# A nanobody against a DUF4286 family protein

The starting design is a 125-residue nanobody whose three binding loops, or CDRs, lie across a strand and a helical surface of a DUF4286 family protein from a Bacteroidales bacterium. All structures and binding outcomes here are computed predictions, untested by experiment.

Target sequence: MLLVNTTYHVAAQSETVWTEWVKQMYIPAVTDSALLVNPKLFRLLVDEEPETKHYALQFEVADLETLEAWFEATGKTLQHSMGQVFKEEVLGFTTLMEQQPL

Starting nanobody: QVQLQESGGGLVQAGGSLRLSCAASGRLHPGAPMGWFRQAPGKEREFVAAINPSIGYIKYVDSVKGRFTISRDNSKNTVYLEMNSLKPEDTAVYYCGAQKSDGLFIREPDDVDYWGQGTQVTVSS

The predicted pose of the binder on its target:
């Protein structure tokens, strides 16, 4: 199981619109195929600049091949849509982490 | 506002080696995927290799597997292509490409948002 974590740098003036769009449009569209599951959205408590807010959005996916297939079928279009709506007001950076047994 | 600058091309004998570099300047996110494409005369630009170290992704076109190695200096937004065992059919203009932030994978020219100017690689027999 892999954790897909995207940290978003969100301009303060776009924060409310972006969080509503993510909850109402983005997350349902991402999870529709059931390839990415268990969405979690976090607000980072430490802000380096007053005009920028930081959020982490996480999903679970089985493996890198599944993530790539989802991206080609759906994810590329969704990321393009976010870029069209928010342009440079929202920038994301994705990391991929492997869950270790406990 | 991202500019990509390739270097390291040139003329080399078959069996030889070259190392290409591509330095990104401007506001390219450190985690943005980067890659290499090439275009031979009269042919379409084709995928060679791509890397996204933030997700552990490296991909090569089959014809260069085992001969070419892509790597990235995460601190400098610079991507490299080590080309070994070069063949005449590797002769092409090599282009560096990058995606905007929040991109994940590069596989085709349409996946690339920013292109470099290209560097010529010529492999003589």
């Amino acid at each position: 199981m892999l954790l897909v974590n995207t940290t978003y740098h969100v301009a303060a003036q776009s924060e409310t619109v972006w969080t509503e769009w993510v909850k109402q449009m983005y997350i349902p569209a991402v999870t529709d195929s059931a390839l990415l599951v268990n969405p979690k959205l976090f607000r980072l408590l430490v802000d380096e600049e007053p005009e920028t807010k930081h959020y982490a959005l996480q999903f679970e996916v089985a493996d890198l091949e599944t993530l790539e297939a989802w991206f080609e079928a759906t994810g590329k279009t969704l990321q393009h849509s976010m870029g069209q709506v928010f342009k440079e007001e929202v920038l994301g950076f994705t990391t991929l982490m492997e869950q270790q047994p406990l | 506002q991202v500019q990509l600058q390739e270097s390291g091309g040139g003329l080399v004998q078959a069996g030889g080696s070259l190392r290409l570099s591509c330095a990104a300047s401007g506001r390219l996110h450190p985690g943005a995927p980067m890659g290499w494409f090439r275009q031979a005369p009269g042919k379409e630009r084709e995928f060679v290799a791509a890397i996204n170290p933030s997700i552990g992704y490296i991909k090569y076109v089959d014809s260069v597997k085992g001969r070419f190695t892509i790597s990235r200096d995460n601190s400098k937004n610079t991507v490299y292509l080590e080309m070994n065992s070069l063949k005449p059919e590797d002769t092409a203009v090599y282009y560096c490409g990058a995606q905007k932030s929040d991109g994940l994978f590069i596989r085709e020219p349409d996946d690339v948002d920013y292109w470099g100017q290209g560097t010529q690689v010529t492999v003589s027999s």

Numbering runs sequentially along each chain, without an antibody scheme. Along the strand, binder S54 in CDR2 and D102 in CDR3 form backbone-to-backbone hydrogen bonds with target L96 and G92, respectively. Binder H29 in CDR1 rests on target F93, and binder I55 on target T95 and L96.

CDR3 also covers the helical surface. There binder L104 and F105 meet target F71, while binder R107 and D111 form salt bridges with target E68 and K76. Each trial mutates the best design so far, called the parent.

## CDR2 and CDR3 along the target strand

Trial 1 combines S54N, S101T and F105T. Binder S54 lies against target F93, S101 grazes target L91 and G92, and F105 covers target L64, L67, E68 and F71. The predicted effect on binding is strongly unfavorable. No reliable pose emerges. Threonine probably cannot cover the largely hydrophobic patch as the ring does, though the other mutations may contribute.

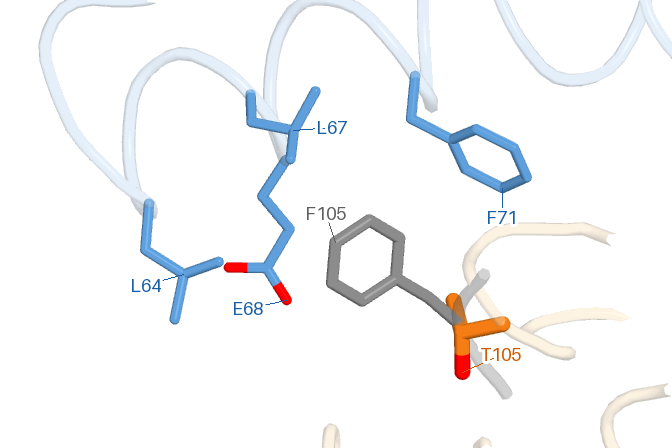
F105T beside target L64, L67, E68 and F71, with the old side chain gray, the new one orange and target residues blue. In every panel, a dashed line is a polar contact in that particular model; a bond that most other predictions lack is treated as absent in the text.

Trial 2 makes S54G, removing the side chain against target F93, and V112Y, at a position without steady contact. After these mutations, the binder is predicted to gain affinity, and it becomes the parent. G54 keeps the backbone bond, Y112 makes no steady contact, and binder K100 gains a salt bridge with target E88. Glycine may let CDR2 settle better, but its effect is not isolated.

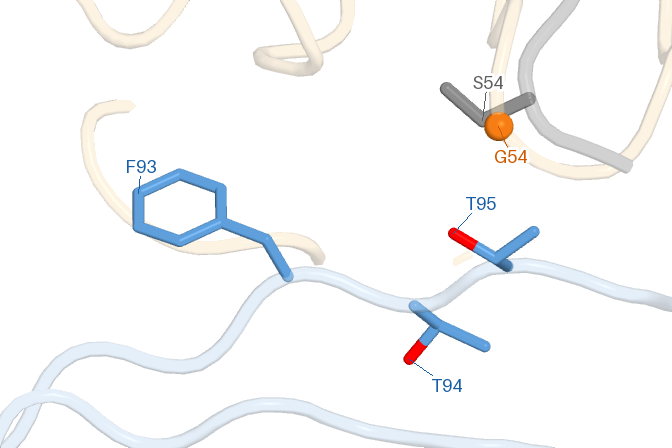
S54G beside target F93, T94 and T95.

Trial 3 pairs G54P with D102I. Binder G54 bonds to target L96, while D102 touches target F93 and bonds to the backbone of target G92 and T94. The computed outcome is a large loss of binding, with no dependable pose. Proline restricts the backbone and lacks an amide hydrogen, and isoleucine's side chain cannot hydrogen-bond, so either could disturb the strand contacts.

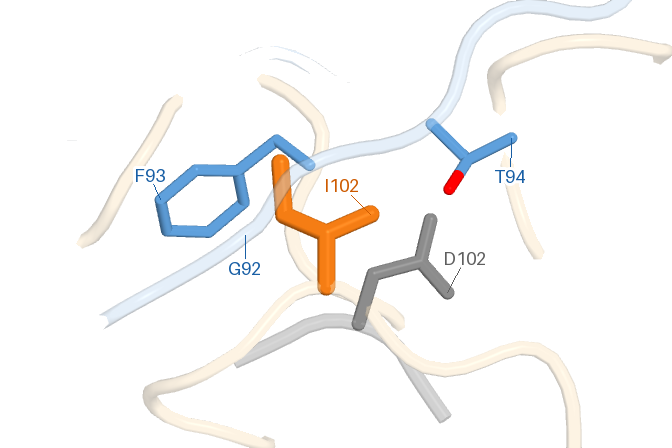
D102I, overlaid on the parent's pose, with target G92, F93 and T94.

Trial 4 introduces I55F, D102M and E108D. Binder I55 now rests on target T94 and L96, D102 holds the strand, and E108 pairs with target K76. The prediction is strongly unfavorable, and the binder cannot be placed with confidence. Crowding at 55, lost polarity at 102 and shorter reach at 108 are all possible causes.

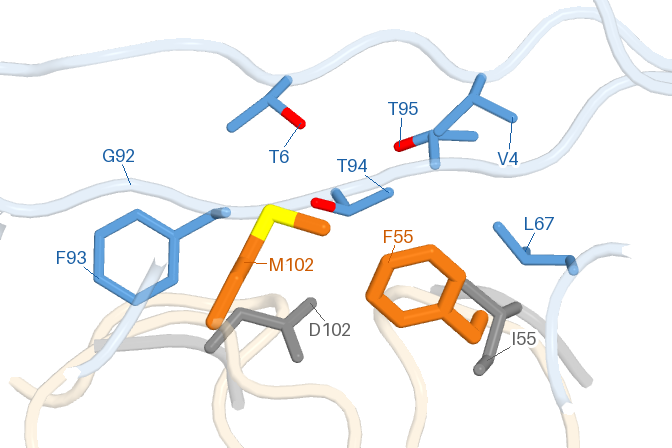
D102M and I55F, overlaid on the parent's pose, with target V4, T6, L67, G92, F93, T94 and T95.

Trial 5 alters both strand-bonding positions with G54L and D102N, and adds K100I where lysine touches target E88 and L91. The binder is expected to show a large loss in affinity relative to the parent. Its pose is uncertain, so no new contacts are available to explain the loss.

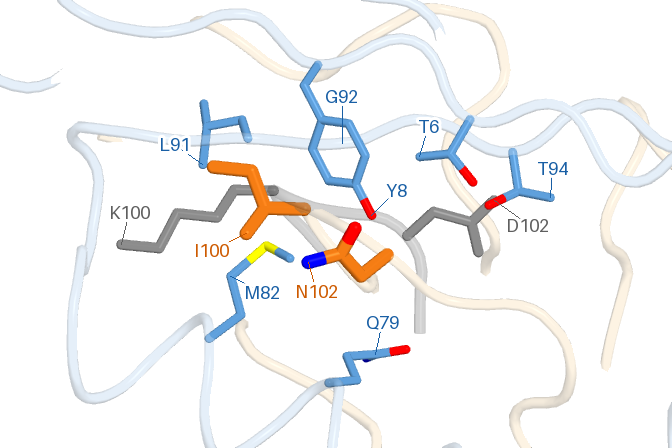
D102N and K100I with target T6, Y8, Q79, M82, L91, G92 and T94.

## The charged contacts and CDR1

Trial 6 makes G103S and R107W. Binder G103 skims target F71 and Q79, and R107 forms salt bridges with target E68 and E72. The modelled outcome is no real change in binding, so the parent stays. S103 touches as lightly as glycine, and W107 only brushes target E72. The bridges appear dispensable here, unless the new residues compensate.

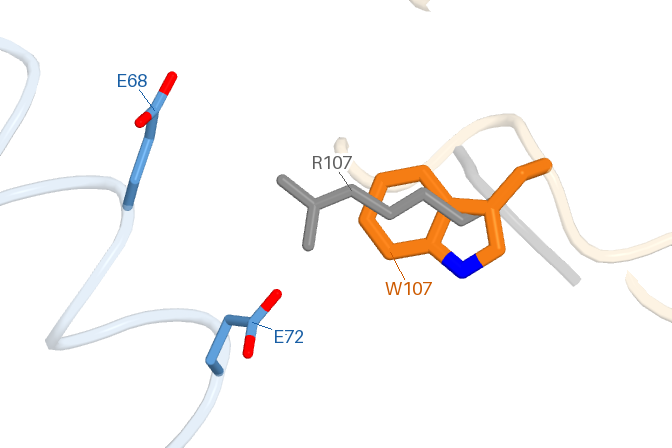
R107W beside target E68 and E72.

Trial 7 combines G31Y, where glycine grazes target F93, with K100V, replacing the lysine on target E88 and L91. The predicted effect is negligible, and neither is kept. Y31 reaches target T95, while V100 loses the salt bridge and only brushes target L91 and F93. Either that bridge matters little or the new packing offsets it.

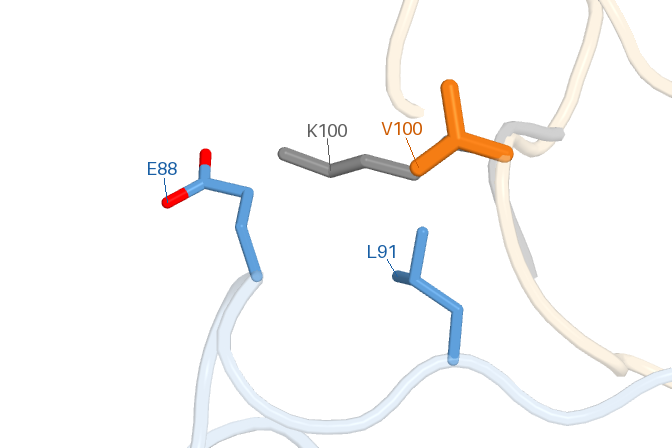
K100V beside target E88 and L91.

Trial 8 introduces A32F, D102N and D111G. Binder A32 lightly touches target F93, D102 bonds to the strand, and D111 pairs with target K76. After these mutations, computed affinity falls below the parent's. F32 packs against target F93 and N102 hydrogen-bonds with target Q79, G92 and T94, but G111 makes no steady contact. Removing the acidic groups may cost more than the new contacts return.

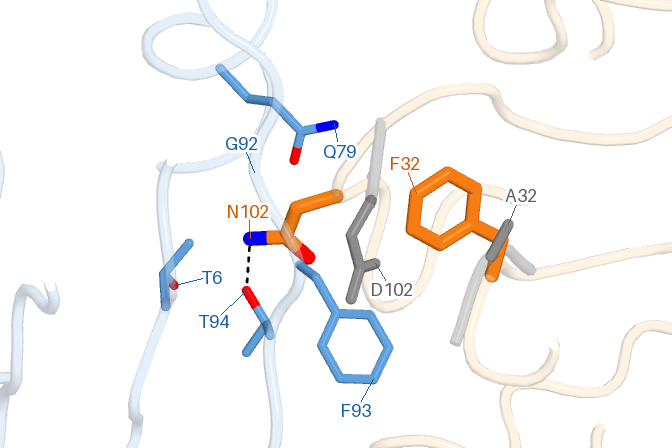
D102N and A32F with target T6, Q79, G92, F93 and T94.

## Hydrophobic contacts on helix and strand

Trial 9 pairs G31A, beside target F93, with L104V, where leucine spans target F71, Q79 and T94. The predicted outcome is a loss of binding. A31 still makes only slight contact, V104 retains just target F71, and binder E108 loses its bridge to target K76. Valine is probably too short to link helix and strand.

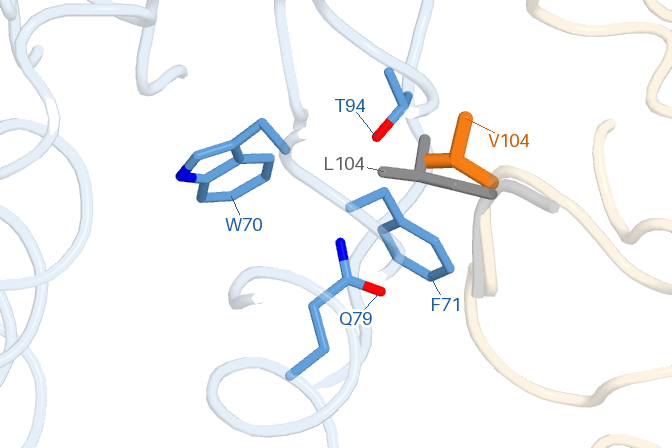
L104V with target W70, F71, Q79 and T94.

Trial 10 makes G54A and I55L in the segment lying along target T94 and L96. The modelled effect is strongly unfavorable, leaving no reliable pose. An added methyl group and a shifted branch point are small changes, which suggests that this part of CDR2 has strict shape requirements.

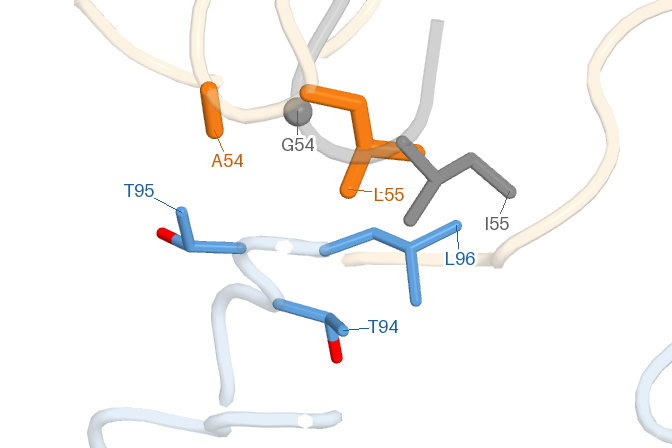
I55L and G54A beside target T94, T95 and L96.

Trial 11 combines G31I, G103F and I106P. Binder G31 grazes target F93, G103 skims target F71 and Q79, and I106 has no steady contact. The binder shows a predicted gain in affinity, and all three mutations enter the parent. I31 now packs against target F93, and F103 against target F71, K76, Q79 and H80, although the bridge from binder E108 disappears. Added packing may help, and P106, still without steady contact, may stiffen CDR3.

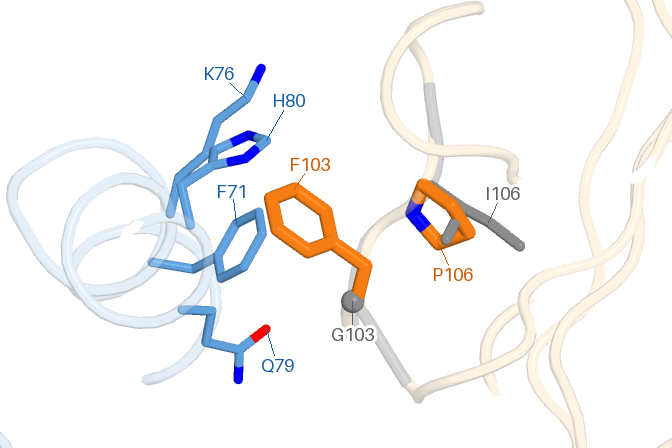
G103F and I106P with target F71, K76, Q79 and H80.

Trial 12 makes I55Y, against target T94 and L96, and F105A, over target L64, L67, E68 and F71. The computed outcome is a large loss of binding, with no trustworthy pose. Alanine probably leaves the helical patch uncovered, and tyrosine may not fit where isoleucine sits.

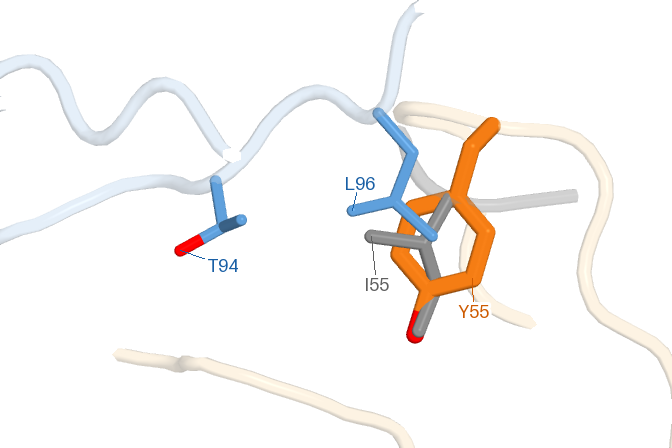
I55Y beside target T94 and L96.

## The surfaces around target F93 and E68

Trial 13 introduces I31V, S101H and R107Y. Binder I31 touches target F93, S101 touches target L91 and bonds to its neighbor G92, and R107 bridges target E68 and E72. The prediction is unfavorable. V31 keeps its contact, H101 rests on target L91 and F93 without the hydrogen bond, and Y107 hydrogen-bonds to target E68. Lost polar interactions may be responsible, though trial 6 cautions against blaming the bridges alone.

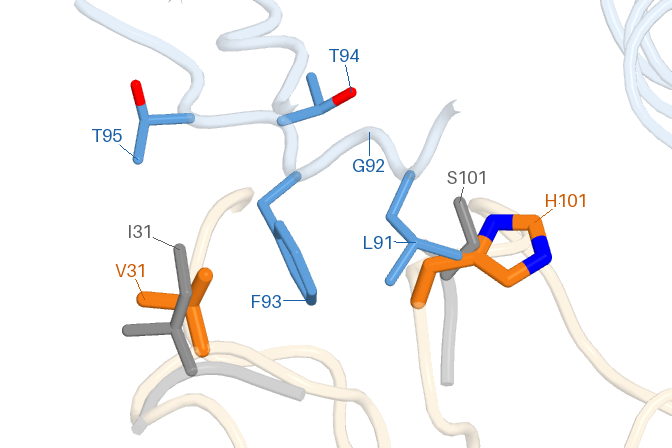
S101H and I31V with target L91, G92, F93, T94 and T95.

Trial 14 pairs Y57W, where tyrosine grazes target E68, with F103S, replacing the ring on target F71, K76, Q79 and H80. After these mutations, the binder is expected to gain affinity, and it becomes the parent. W57 only brushes target L64 and E68, and S103 target F71 and Q79. The contacts do not explain the gain, but they suggest that a ring at 103 is unnecessary.

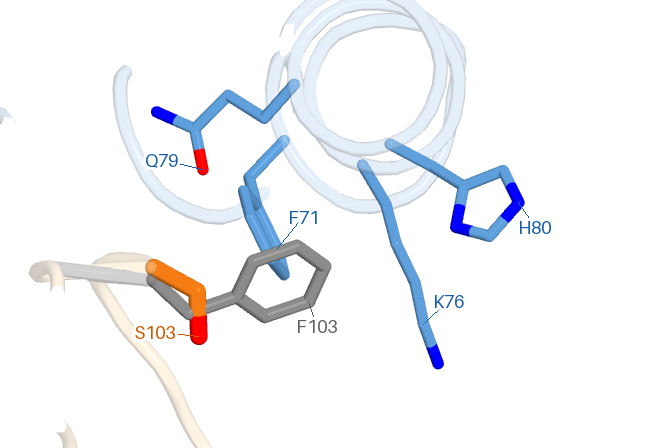
F103S with target F71, K76, Q79 and H80.

Trial 15 makes G54F, at the backbone bond to target L96, and K100T, where lysine meets target E88 and L91. The predicted outcome is a large loss of binding. F54 keeps the bond and reaches target F93, but T100 has no steady contact, and binder I31 and S101 lose their hold on the strand. The new ring may displace I31 from target F93.

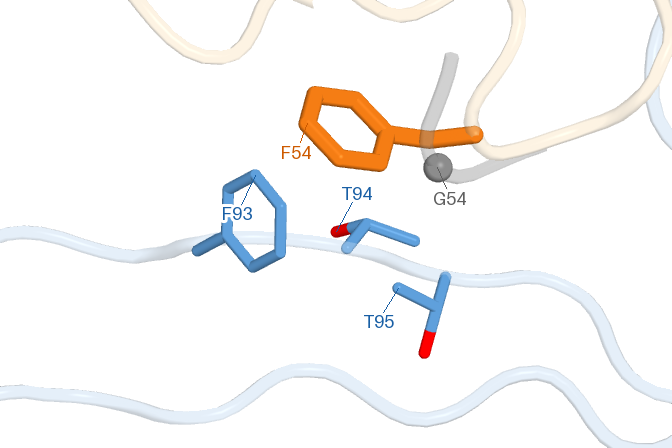
G54F beside target F93, T94 and T95.

Trial 16 combines D102H, at target G92, F93 and T94, with R107D, facing target E68 and E72. The computed effect is strongly unfavorable. H102 retains target G92 and F93 but loses the bond to target T94, and D107 merely grazes target K76. Binder I31 also loses its packing. Aspartate at 107 is probably repelled by the glutamates, and histidine may fit the strand poorly.

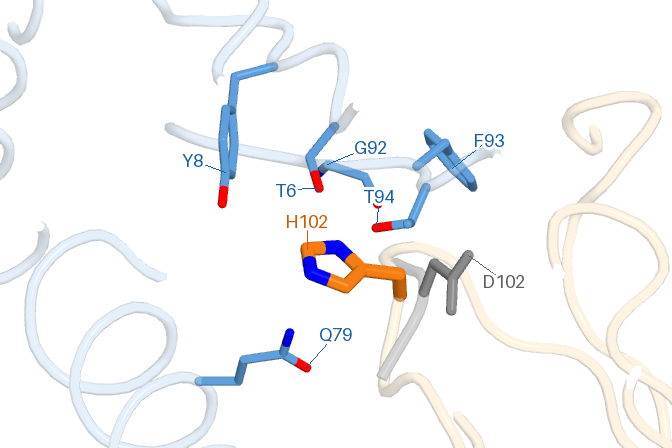
D102H with target T6, Y8, Q79, G92, F93 and T94.

Trial 17 makes H29F, on target F93, and R107Y, at the bridges to target E68 and E72. The binder is predicted to lose affinity relative to the parent. F29 keeps the aromatic contact, Y107 scarcely reaches the glutamates, and binder L104 loses target Q79. Tyrosine may suit 107 poorly, as in trial 13, but neither trial isolates it.

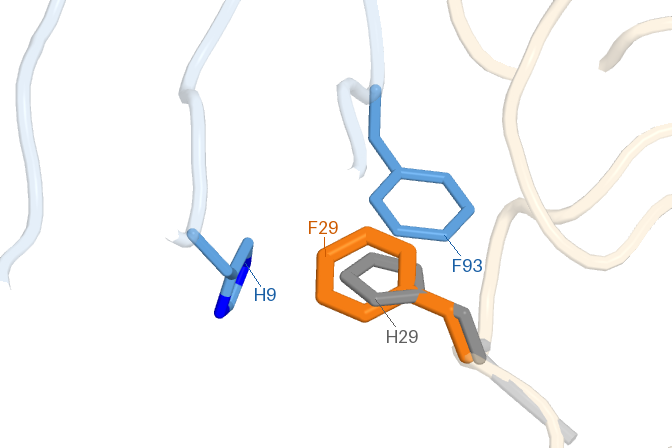
H29F beside target H9 and F93.

Trial 18 pairs D102Y, at the strand hydrogen bonds, with F105Y, on the helical patch. The modelled outcome is a large loss of binding. Y102 packs widely, against target Y8, Q79, M82, G83, L91 and G92, but loses the bond to target T94. Y105 keeps target E68 and F71 while losing target L64 and L67. Its hydroxyl may be poorly accommodated near these leucines, and the broad contact at 102 may reflect crowding.

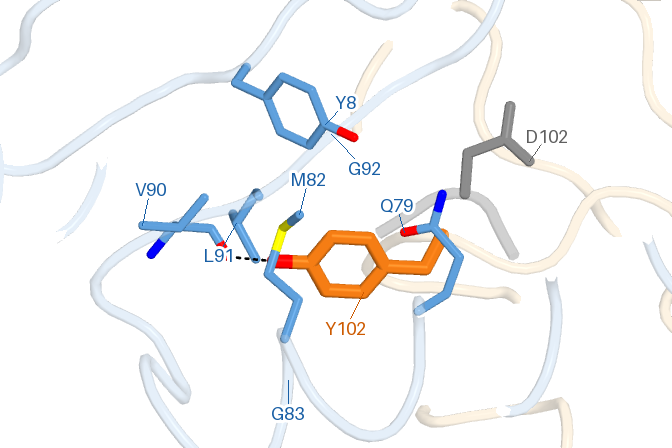
D102Y with target Y8, Q79, M82, G83, V90, L91 and G92.

## The whole interface

The best design comes from trial 14 and is predicted to bind far better than the start, with a confidently modelled interface. It carries G31I, S54G, Y57W, G103S, I106P and V112Y.

Final nanobody: QVQLQESGGGLVQAGGSLRLSCAASGRLHPIAPMGWFRQAPGKEREFVAAINPGIGWIKYVDSVKGRFTISRDNSKNTVYLEMNSLKPEDTAVYYCGAQKSDSLFPREPDDYDYWGQGTQVTVSS

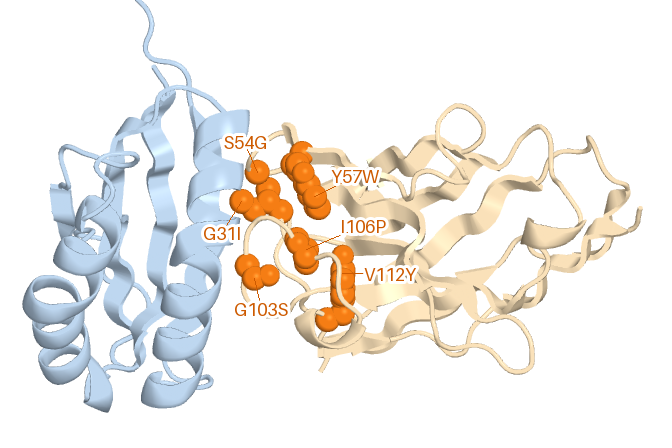
The final complex, with the target pale blue, the binder pale orange and side chains that differ from the start as orange spheres.

The predictions favor a binder that hydrogen-bonds to the target strand while covering the neighboring helical surface. Because every trial changes several residues, individual preferences remain inferences. On the strand, they favor glycine at binder 54 and aspartate at 102, bonded to target L96 and G92. Isoleucine at binder 55 and a small hydrogen-bonding serine at 101 support them, while binder H29 and I31 cover target F93. On the helical side, they favor leucine's reach at binder 104 and phenylalanine's nonpolar ring at 105.

Binder K100 and R107 complement the target's glutamates, although each can be replaced in one combination without a predicted cost. The changes to avoid are bulk or proline at binder 54, a different shape at 55, large or hydrophobic residues at 102, shortening at 104, a smaller or more polar residue at 105, and aspartate or tyrosine at 107.